# Side-chain replacements in a minibinder for a Thermomonospora FMN-binding protein

The target is a pyridoxamine 5'-phosphate oxidase-related FMN-binding protein from Thermomonospora.

Target sequence: MPSSLTVPDRFPAAADAPRRRIQRLRSAESLRLAGTSPLGRLVFNLYGVPTIRPVNHIVEGEDIIFRTHGDSAVVEALGTGEMLVAYEVDHFDLDARLGWSVVINGTARRVLDVREAARYLALTDPWLDNGRDKNYVIRIRPKLVFGFQVVPDEE

Starting binder: MSESDLKAFPPETVEVIIAILKDFIRDNPDLDPEDREFFEEMIDFKEALLALIEQARRELERLLQ

Here is the predicted structure of the unmutated complex.
């Protein structure tokens, strides 16, 4: 069914596409959705150079938790401190062009308390990467959460 | 960064999201200025993300040769 959003004859495939609408998401719904998809993209500075790494995460409370190697770029950049990061999670059906995307700006820190780290390790999959343990637990505390979803039009 | 890590970075999803957002802004000229700014900033972030992913892929390809 064509709509007023149908692109004029310059894009004939868009004239046949299902109607879609984009909605901004509130912070709480954005975090809930991020928790439903375990793969994200972490952006951080390593010695002043923007760097990107994939991580597998969980959402615990309002925080993003992931495990990494002790010799990873993430741990090297973090040291013993706290760093500003961006974290991006999305889930899209590329054929339907429907889904959601979340970007989190926050601070990353290693979980140093032994009991807390053990709890997070128990909540995450204990698996190896090339025979090396991912036993460093990193927490991202969100400061700004941006989200949107692309859904079918109600009409 | 390993080859398996790069398989976790398919740029196609980011490219499609950018296209969806650009089409949305073009098709909705009456969009509230605050929403327009939100989506424009999201496009900027996604384009930066795509550039980082492509840079990482090129670096791995060089190391594997």
């Amino acid at each position: 069914m064509p709509s007023s959003l149908t692109v004029p004859d310059r894009f004939p495939a868009a004239a046949d596409a299902p109607r879609r609408r984009i909605q901004r998401l509130r912070s709480a719904e954005s975090l809930r959705l991020a928790g439903t998809s375990p793969l994200g993209r972490l952006v951080f500075n390593l010695y002043g150079v923007p760097t990107i790494r994939p991580v597998n995460h969980i959402v615990e409370g309002e925080d993003i938790i992931f495990r990494t190697h002790g010799d990873s770029a993430v741990v090297e950049a973090l040291g013993t401190g706290e760093m500003l990061v961006a974290y991006e999670v999305d889930h899209f059906d590329l054929d339907a062009r429907l889904g959601w995307s979340v970007v989190i700006n926050g601070t990353a820190r290693r979980v140093l308390d032994v009991r807390e780290a053990a709890r997070y390790l128990a909540l995450t999959d204990p698996w190896l990467d090339n025979g090396r343990d991912k036993n460093y637990v990193i927490r991202i505390r969100p400061k700004l959460v941006f989200g949107f979803q692309v859904v079918p039009d109600e009409e | 960064m390993s080859e398996s890590d790069l398989k976790a970075f398919p740029p196609e999803t980011v490219e499609v999201i950018i296209a969806i957002l650009k089409d949305f802004i073009r098709d909705n000229p009456d969009l509230d200025p605050e929403d327009r700014e939100f989506f424009e900033e999201m496009i900027d972030f996604k384009e930066a993300l795509l550039a980082l992913i492509e840079q990482a892929r090129r670096e791995l390809e060089r190391l594997l040769q």

Every structure here is a model of target and binder together, and every outcome is predicted rather than measured.

## Candidate 1

Q: The template, our best design so far, is the starting binder. What does D5E do in its first helix?

A: Predicted affinity stays about level. Both side chains lie against target P54. Glutamate avoids the original aspartate's close approach to the like-charged target D129, with no evident benefit.

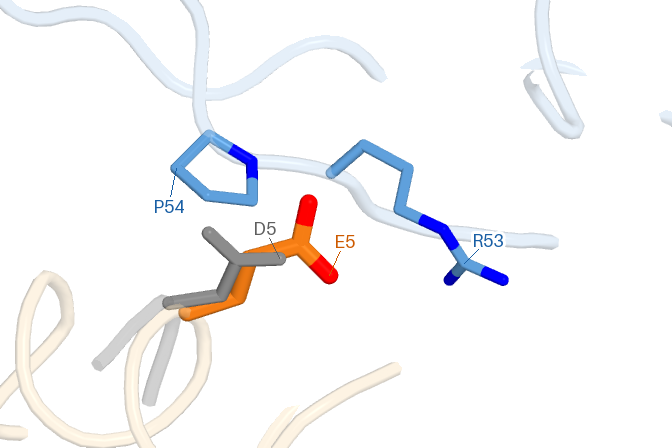
D5E beside target R53 and P54, with the old side chain gray, the new one orange and target residues blue. These views use one predicted model apiece and draw its polar contacts as dashes; the discussion ignores those that don't recur across predictions.

## Candidate 2

Q: What about V16L, in helix 2?

A: It is expected to leave affinity much the same. Leucine keeps valine's contact with target L94 and also reaches F11 and R97, but added contact alone does not displace the template.

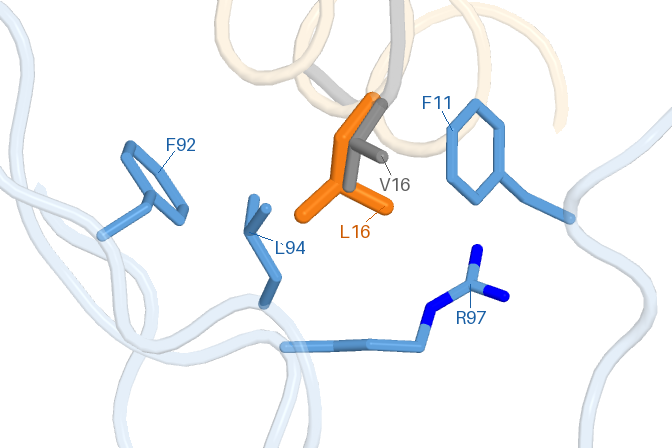
V16L with target F11, F92, L94 and R97.

## Candidate 3

Q: How does I17Y/F38W/F45H fare?

A: No real change in affinity is expected. Binder Y17 spreads beyond target D90 and F92 and hydrogen-bonds to the backbone of H91 and W100, while binder W38 adds target G147. Binder H45 gives up phenylalanine's contacts with target A86, E88 and V103, so gains and losses may cancel.

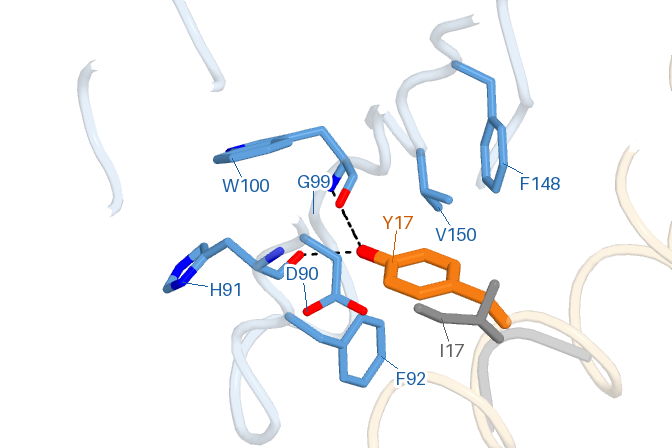
I17Y with target D90, H91, F92, G99, W100, F148 and V150.

## Candidate 4

Q: Does S4E, in helix 1, matter?

A: Its expected effect on affinity is negligible. Neither serine nor glutamate holds a lasting contact with the target here.

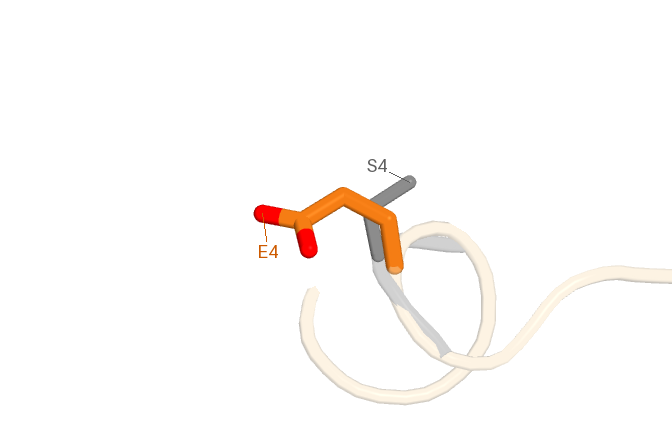
S4E, with no target residue near enough to draw.

## Candidate 5

Q: What follows from L49M, in helix 3?

A: Affinity is expected to hold steady. Methionine meets target R41, I52 and E88 just as leucine does, which suggests that either flexible, nonpolar side chain fits.

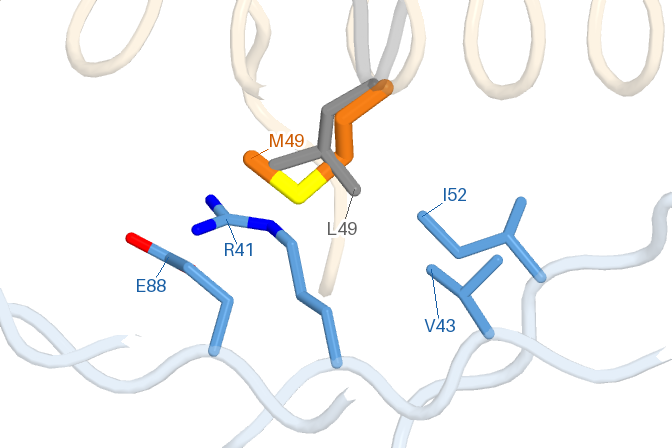
L49M with target R41, V43, I52 and E88.

## Candidate 6

Q: And M42S, in the same helix?

A: Predicted affinity hardly moves. Methionine rests on target V103 and F148, whereas serine only grazes F148. Binder I20 picks up target V150, but the contacts do not clearly explain this tolerance.

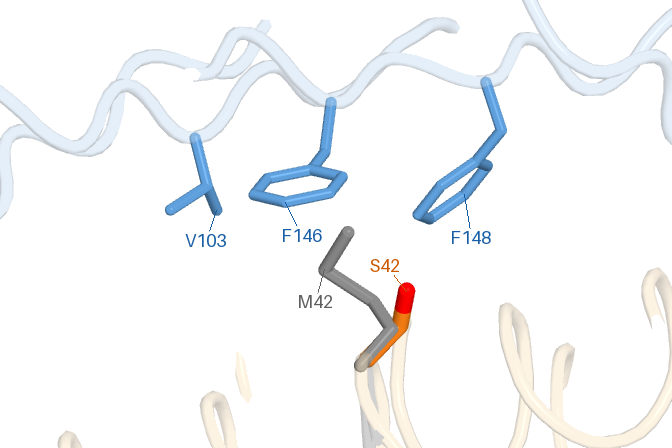
M42S with target V103, F146 and F148.

## Candidate 7

Q: What comes of D5W/F38L/L52E?

A: The combination is expected to reduce affinity sharply. Binder W5 adds target L39, but L38 loses the phenylalanine's contacts with target F146 and F148. Binder E52 puts a charge by a nonpolar patch, keeping target I52 but losing V43 and P50. Either loss could be responsible.

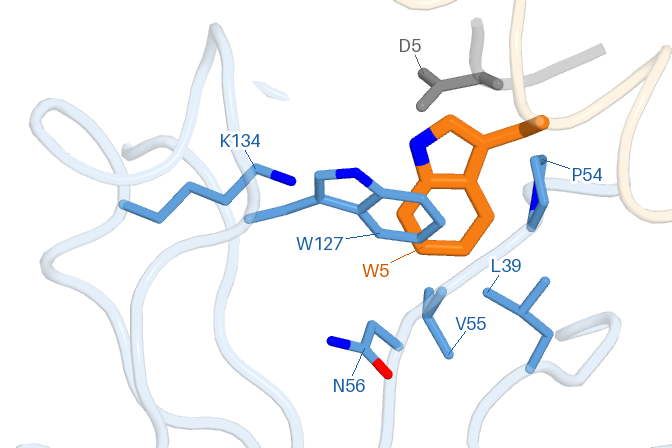
D5W, with the old binder overlaid on the new pose, near target L39, P54, V55, N56, W127 and K134.

## Candidate 8

Q: Where does M1I/L21F/L49H lead?

A: A large drop in affinity is expected. Binder I1 only brushes target R53, where methionine sat, and the more polar H49 keeps target E88 but loses R41 and I52. Binder F21 adds target I22 while its neighbors I17 and I20 shed contacts, perhaps displaced by the ring.

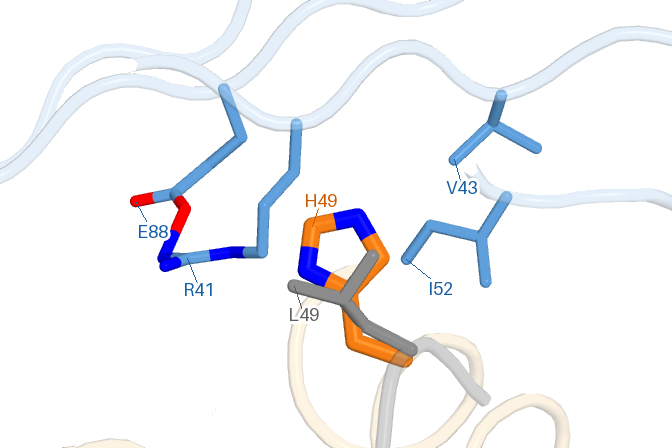
L49H with target R41, V43, I52 and E88.

## Candidate 9

Q: What happens with V16I/L21W/K46D?

A: These are expected to reduce affinity greatly, and the model cannot place the binder reliably, so the new contacts are unknown. Binder K46 forms a salt bridge with target E88 in the template, and aspartate could be repelled there. Tryptophan might also crowd target F148.

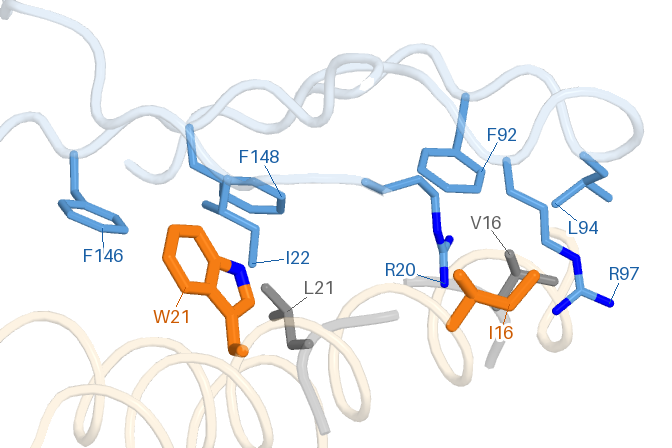
L21W and V16I with target R20, I22, F92, L94, R97, F146 and F148.

## Candidate 10

Q: What does L49Y do by itself?

A: It is expected to reduce affinity. Tyrosine gains a hydrogen bond to target R41 but leaves E88, and binder L52 loses target V43. Since methionine is tolerated, the rigid ring may be an awkward fit.

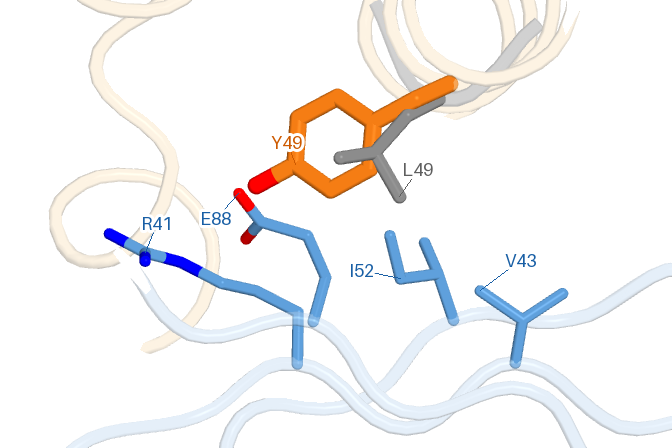
L49Y with target R41, V43, I52 and E88.

## Candidate 11

Q: How about L21F/D27P/F38H?

A: Expected affinity falls steeply. Binder residues 21 and 38 both lose target F148, and binder F24 loses target I22. Position 27 has no steady target contact either way, but proline could distort helix 2. Their separate costs are unknown.

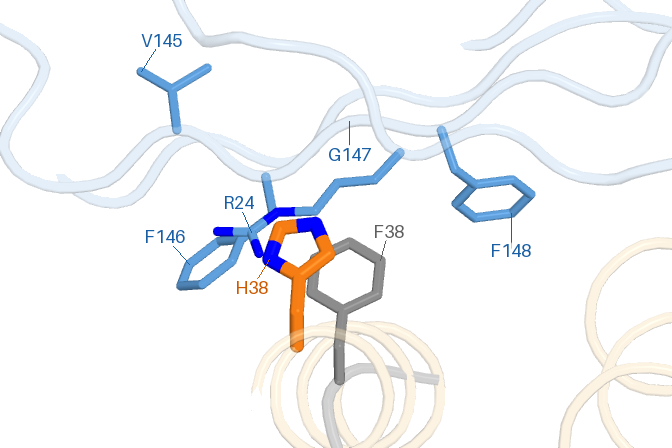
F38H with target R24, V145, F146, G147 and F148.

## Candidate 12

Q: What is the effect of D5E/V16L/K46H?

A: This set is expected to enhance affinity and becomes the template. Binder E5 stays on target P54, and L16 covers target F92, L94 and R97. Binder H46 retains lysine's hydrogen bond to target S101 without the E88 salt bridge, while binder E15 forms one with target R10. The first two replacements are neutral singly, so the gain may come from histidine or from the combination.

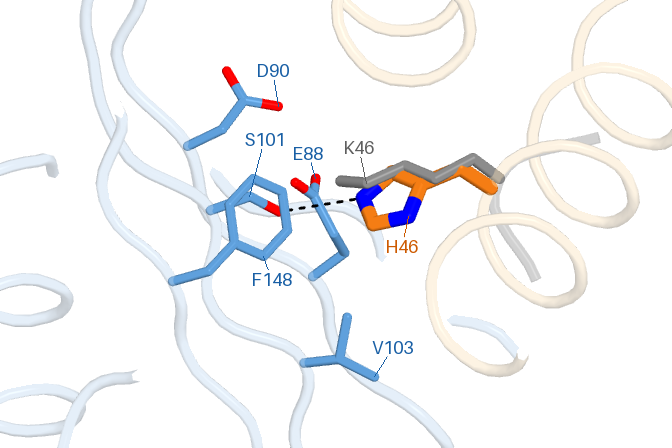
K46H with target E88, D90, S101, V103 and F148.

## Candidate 13

Q: On this template, what does L16Y/I20A/M42W do?

A: It is expected to reduce affinity substantially. Binder Y16 adds a hydrogen bond to the backbone of target R97, and W42 extends to target S101, V102 and G147. Binder A20, however, loses isoleucine's hold on target F92, R97 and V150. That gap, or crowding by the new rings, may outweigh the additions.

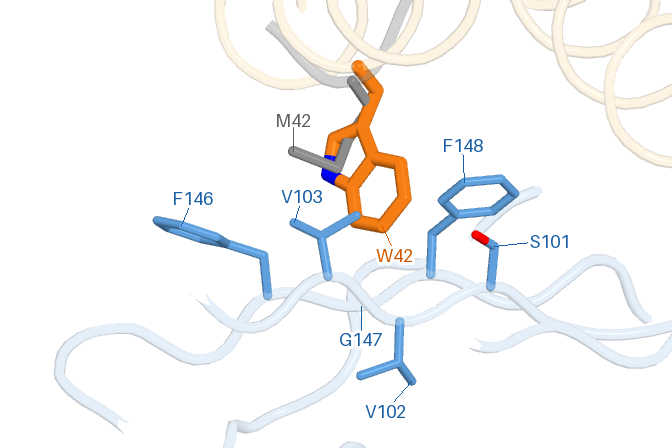
M42W with target S101, V102, V103, F146, G147 and F148.

## Candidate 14

Q: What do we get from T13W/I20V/L49R?

A: Much weaker binding is predicted. Binder W13 adds target L94, but the shorter V20 exchanges target F92, R97 and V150 for I22. Binder R49 forms salt bridges with target E88 and D90 while approaching the positive R41, so repulsion may offset the attraction.

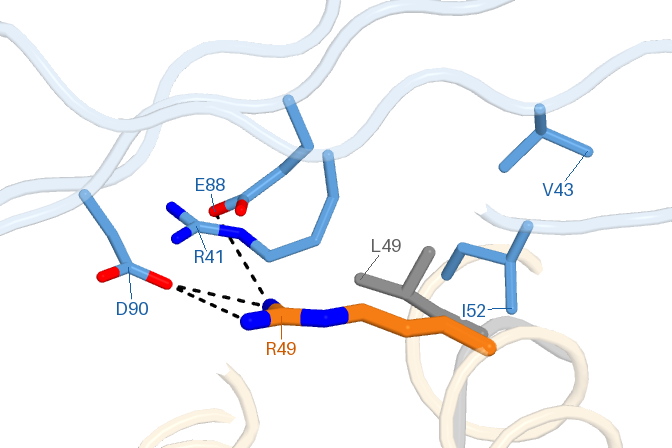
L49R with target R41, V43, I52, E88 and D90.

## Candidate 15

Q: How does L52F, in helix 3, compare?

A: A reduction in affinity is expected. Phenylalanine keeps target P50 and I52 but misses V43, which leucine reaches. Both are nonpolar, so shape probably matters here.

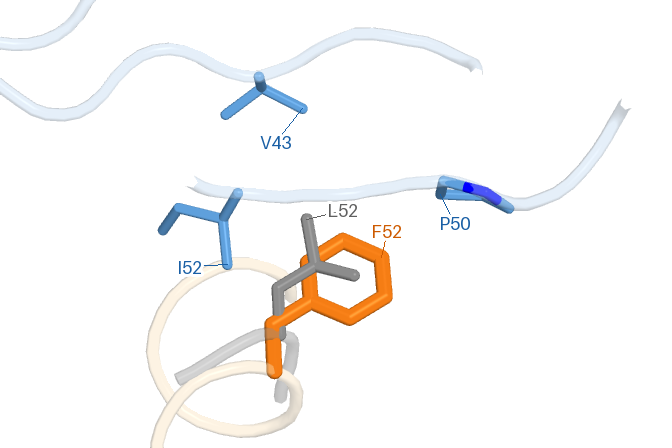
L52F with target V43, P50 and I52.

## Candidate 16

Q: What results from L21F/E34W/L52I?

A: Together they are expected to reduce affinity markedly. Binder I52 also misses target V43, and W34, like glutamate, only skims target R24. Binder F21 adds target I22, while binder M42 loses target F148. No single replacement can be blamed.

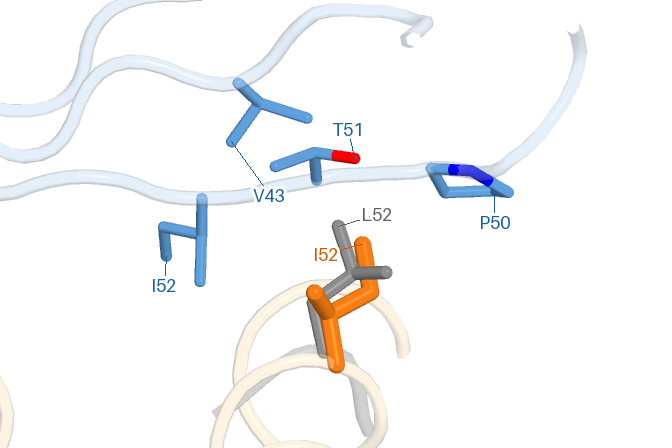
L52I with target V43, P50, T51 and I52.

## Candidate 17

Q: What does F9L do, in the loop after helix 1?

A: It is expected to enhance affinity, and this candidate becomes the template. Leucine keeps target R41, I52 and P54 but drops R53. Binder L49 loses target R41 and I52, and the salt bridge to target R10 disappears. Leucine may fit more comfortably, though the contacts do not explain the gain.

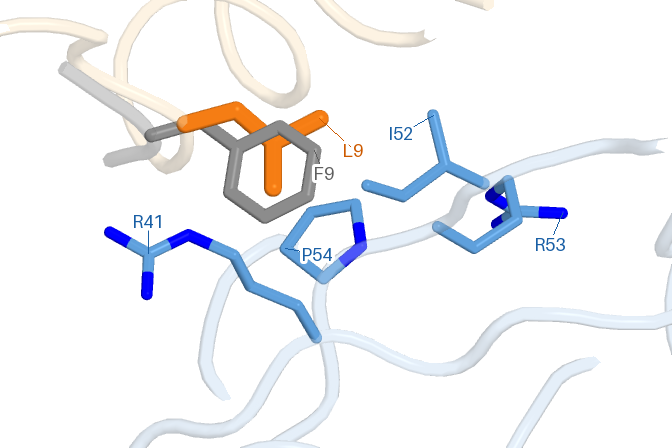
F9L with target R41, I52, R53 and P54.

## Candidate 18

Q: And L9P at the same position?

A: Proline is expected to reduce affinity. It meets target L39 and gains a backbone hydrogen bond to R41, but leaves I52 and P54. Binder M1 and E5 lose their contacts too, suggesting that the stiffer loop shifts the N-terminus.

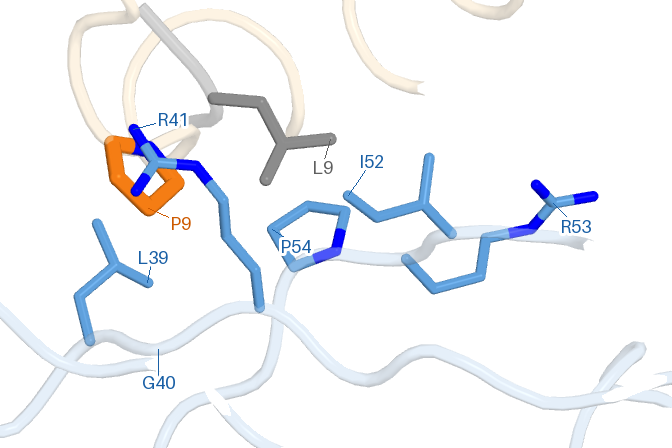
L9P with target L39, G40, R41, I52, R53 and P54.

## What the target wants

The best design is candidate 17, which carries D5E/F9L/V16L/K46H and has a confidently modeled interface.

Final binder: MSESELKALPPETVELIIAILKDFIRDNPDLDPEDREFFEEMIDFHEALLALIEQARRELERLLQ

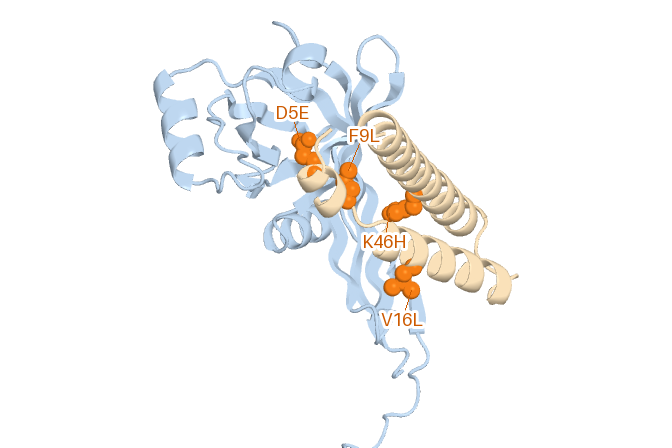
The final complex, with the target pale blue, the binder pale orange and side chains that differ from the start as orange spheres.

The predictions favor mostly nonpolar side chains of moderate size against the target's strands. Binder position 9 prefers leucine to phenylalanine or proline beside target R41, I52 and P54. Position 52 prefers leucine, which alone among the residues tried reaches target V43. Position 49, near target E88, accepts leucine or methionine but disfavors tyrosine.

Evidence from combined replacements is less direct. It favors keeping binder L16 and I20 over target F92 and R97, L21 against target F148, and an aromatic residue at 38 spanning target F146 and F148. Binder H46 supplies a hydrogen bond to target S101, while positions 4 and 42 tolerate the polar replacements tried.

Rings at binder position 21, smaller residues at 20, and new charges at 49 or 52 or an acid at 46 appear only in candidates with large predicted losses, so they are best avoided. Extra contacts, hydrogen bonds and salt bridges do not by themselves ensure higher predicted affinity.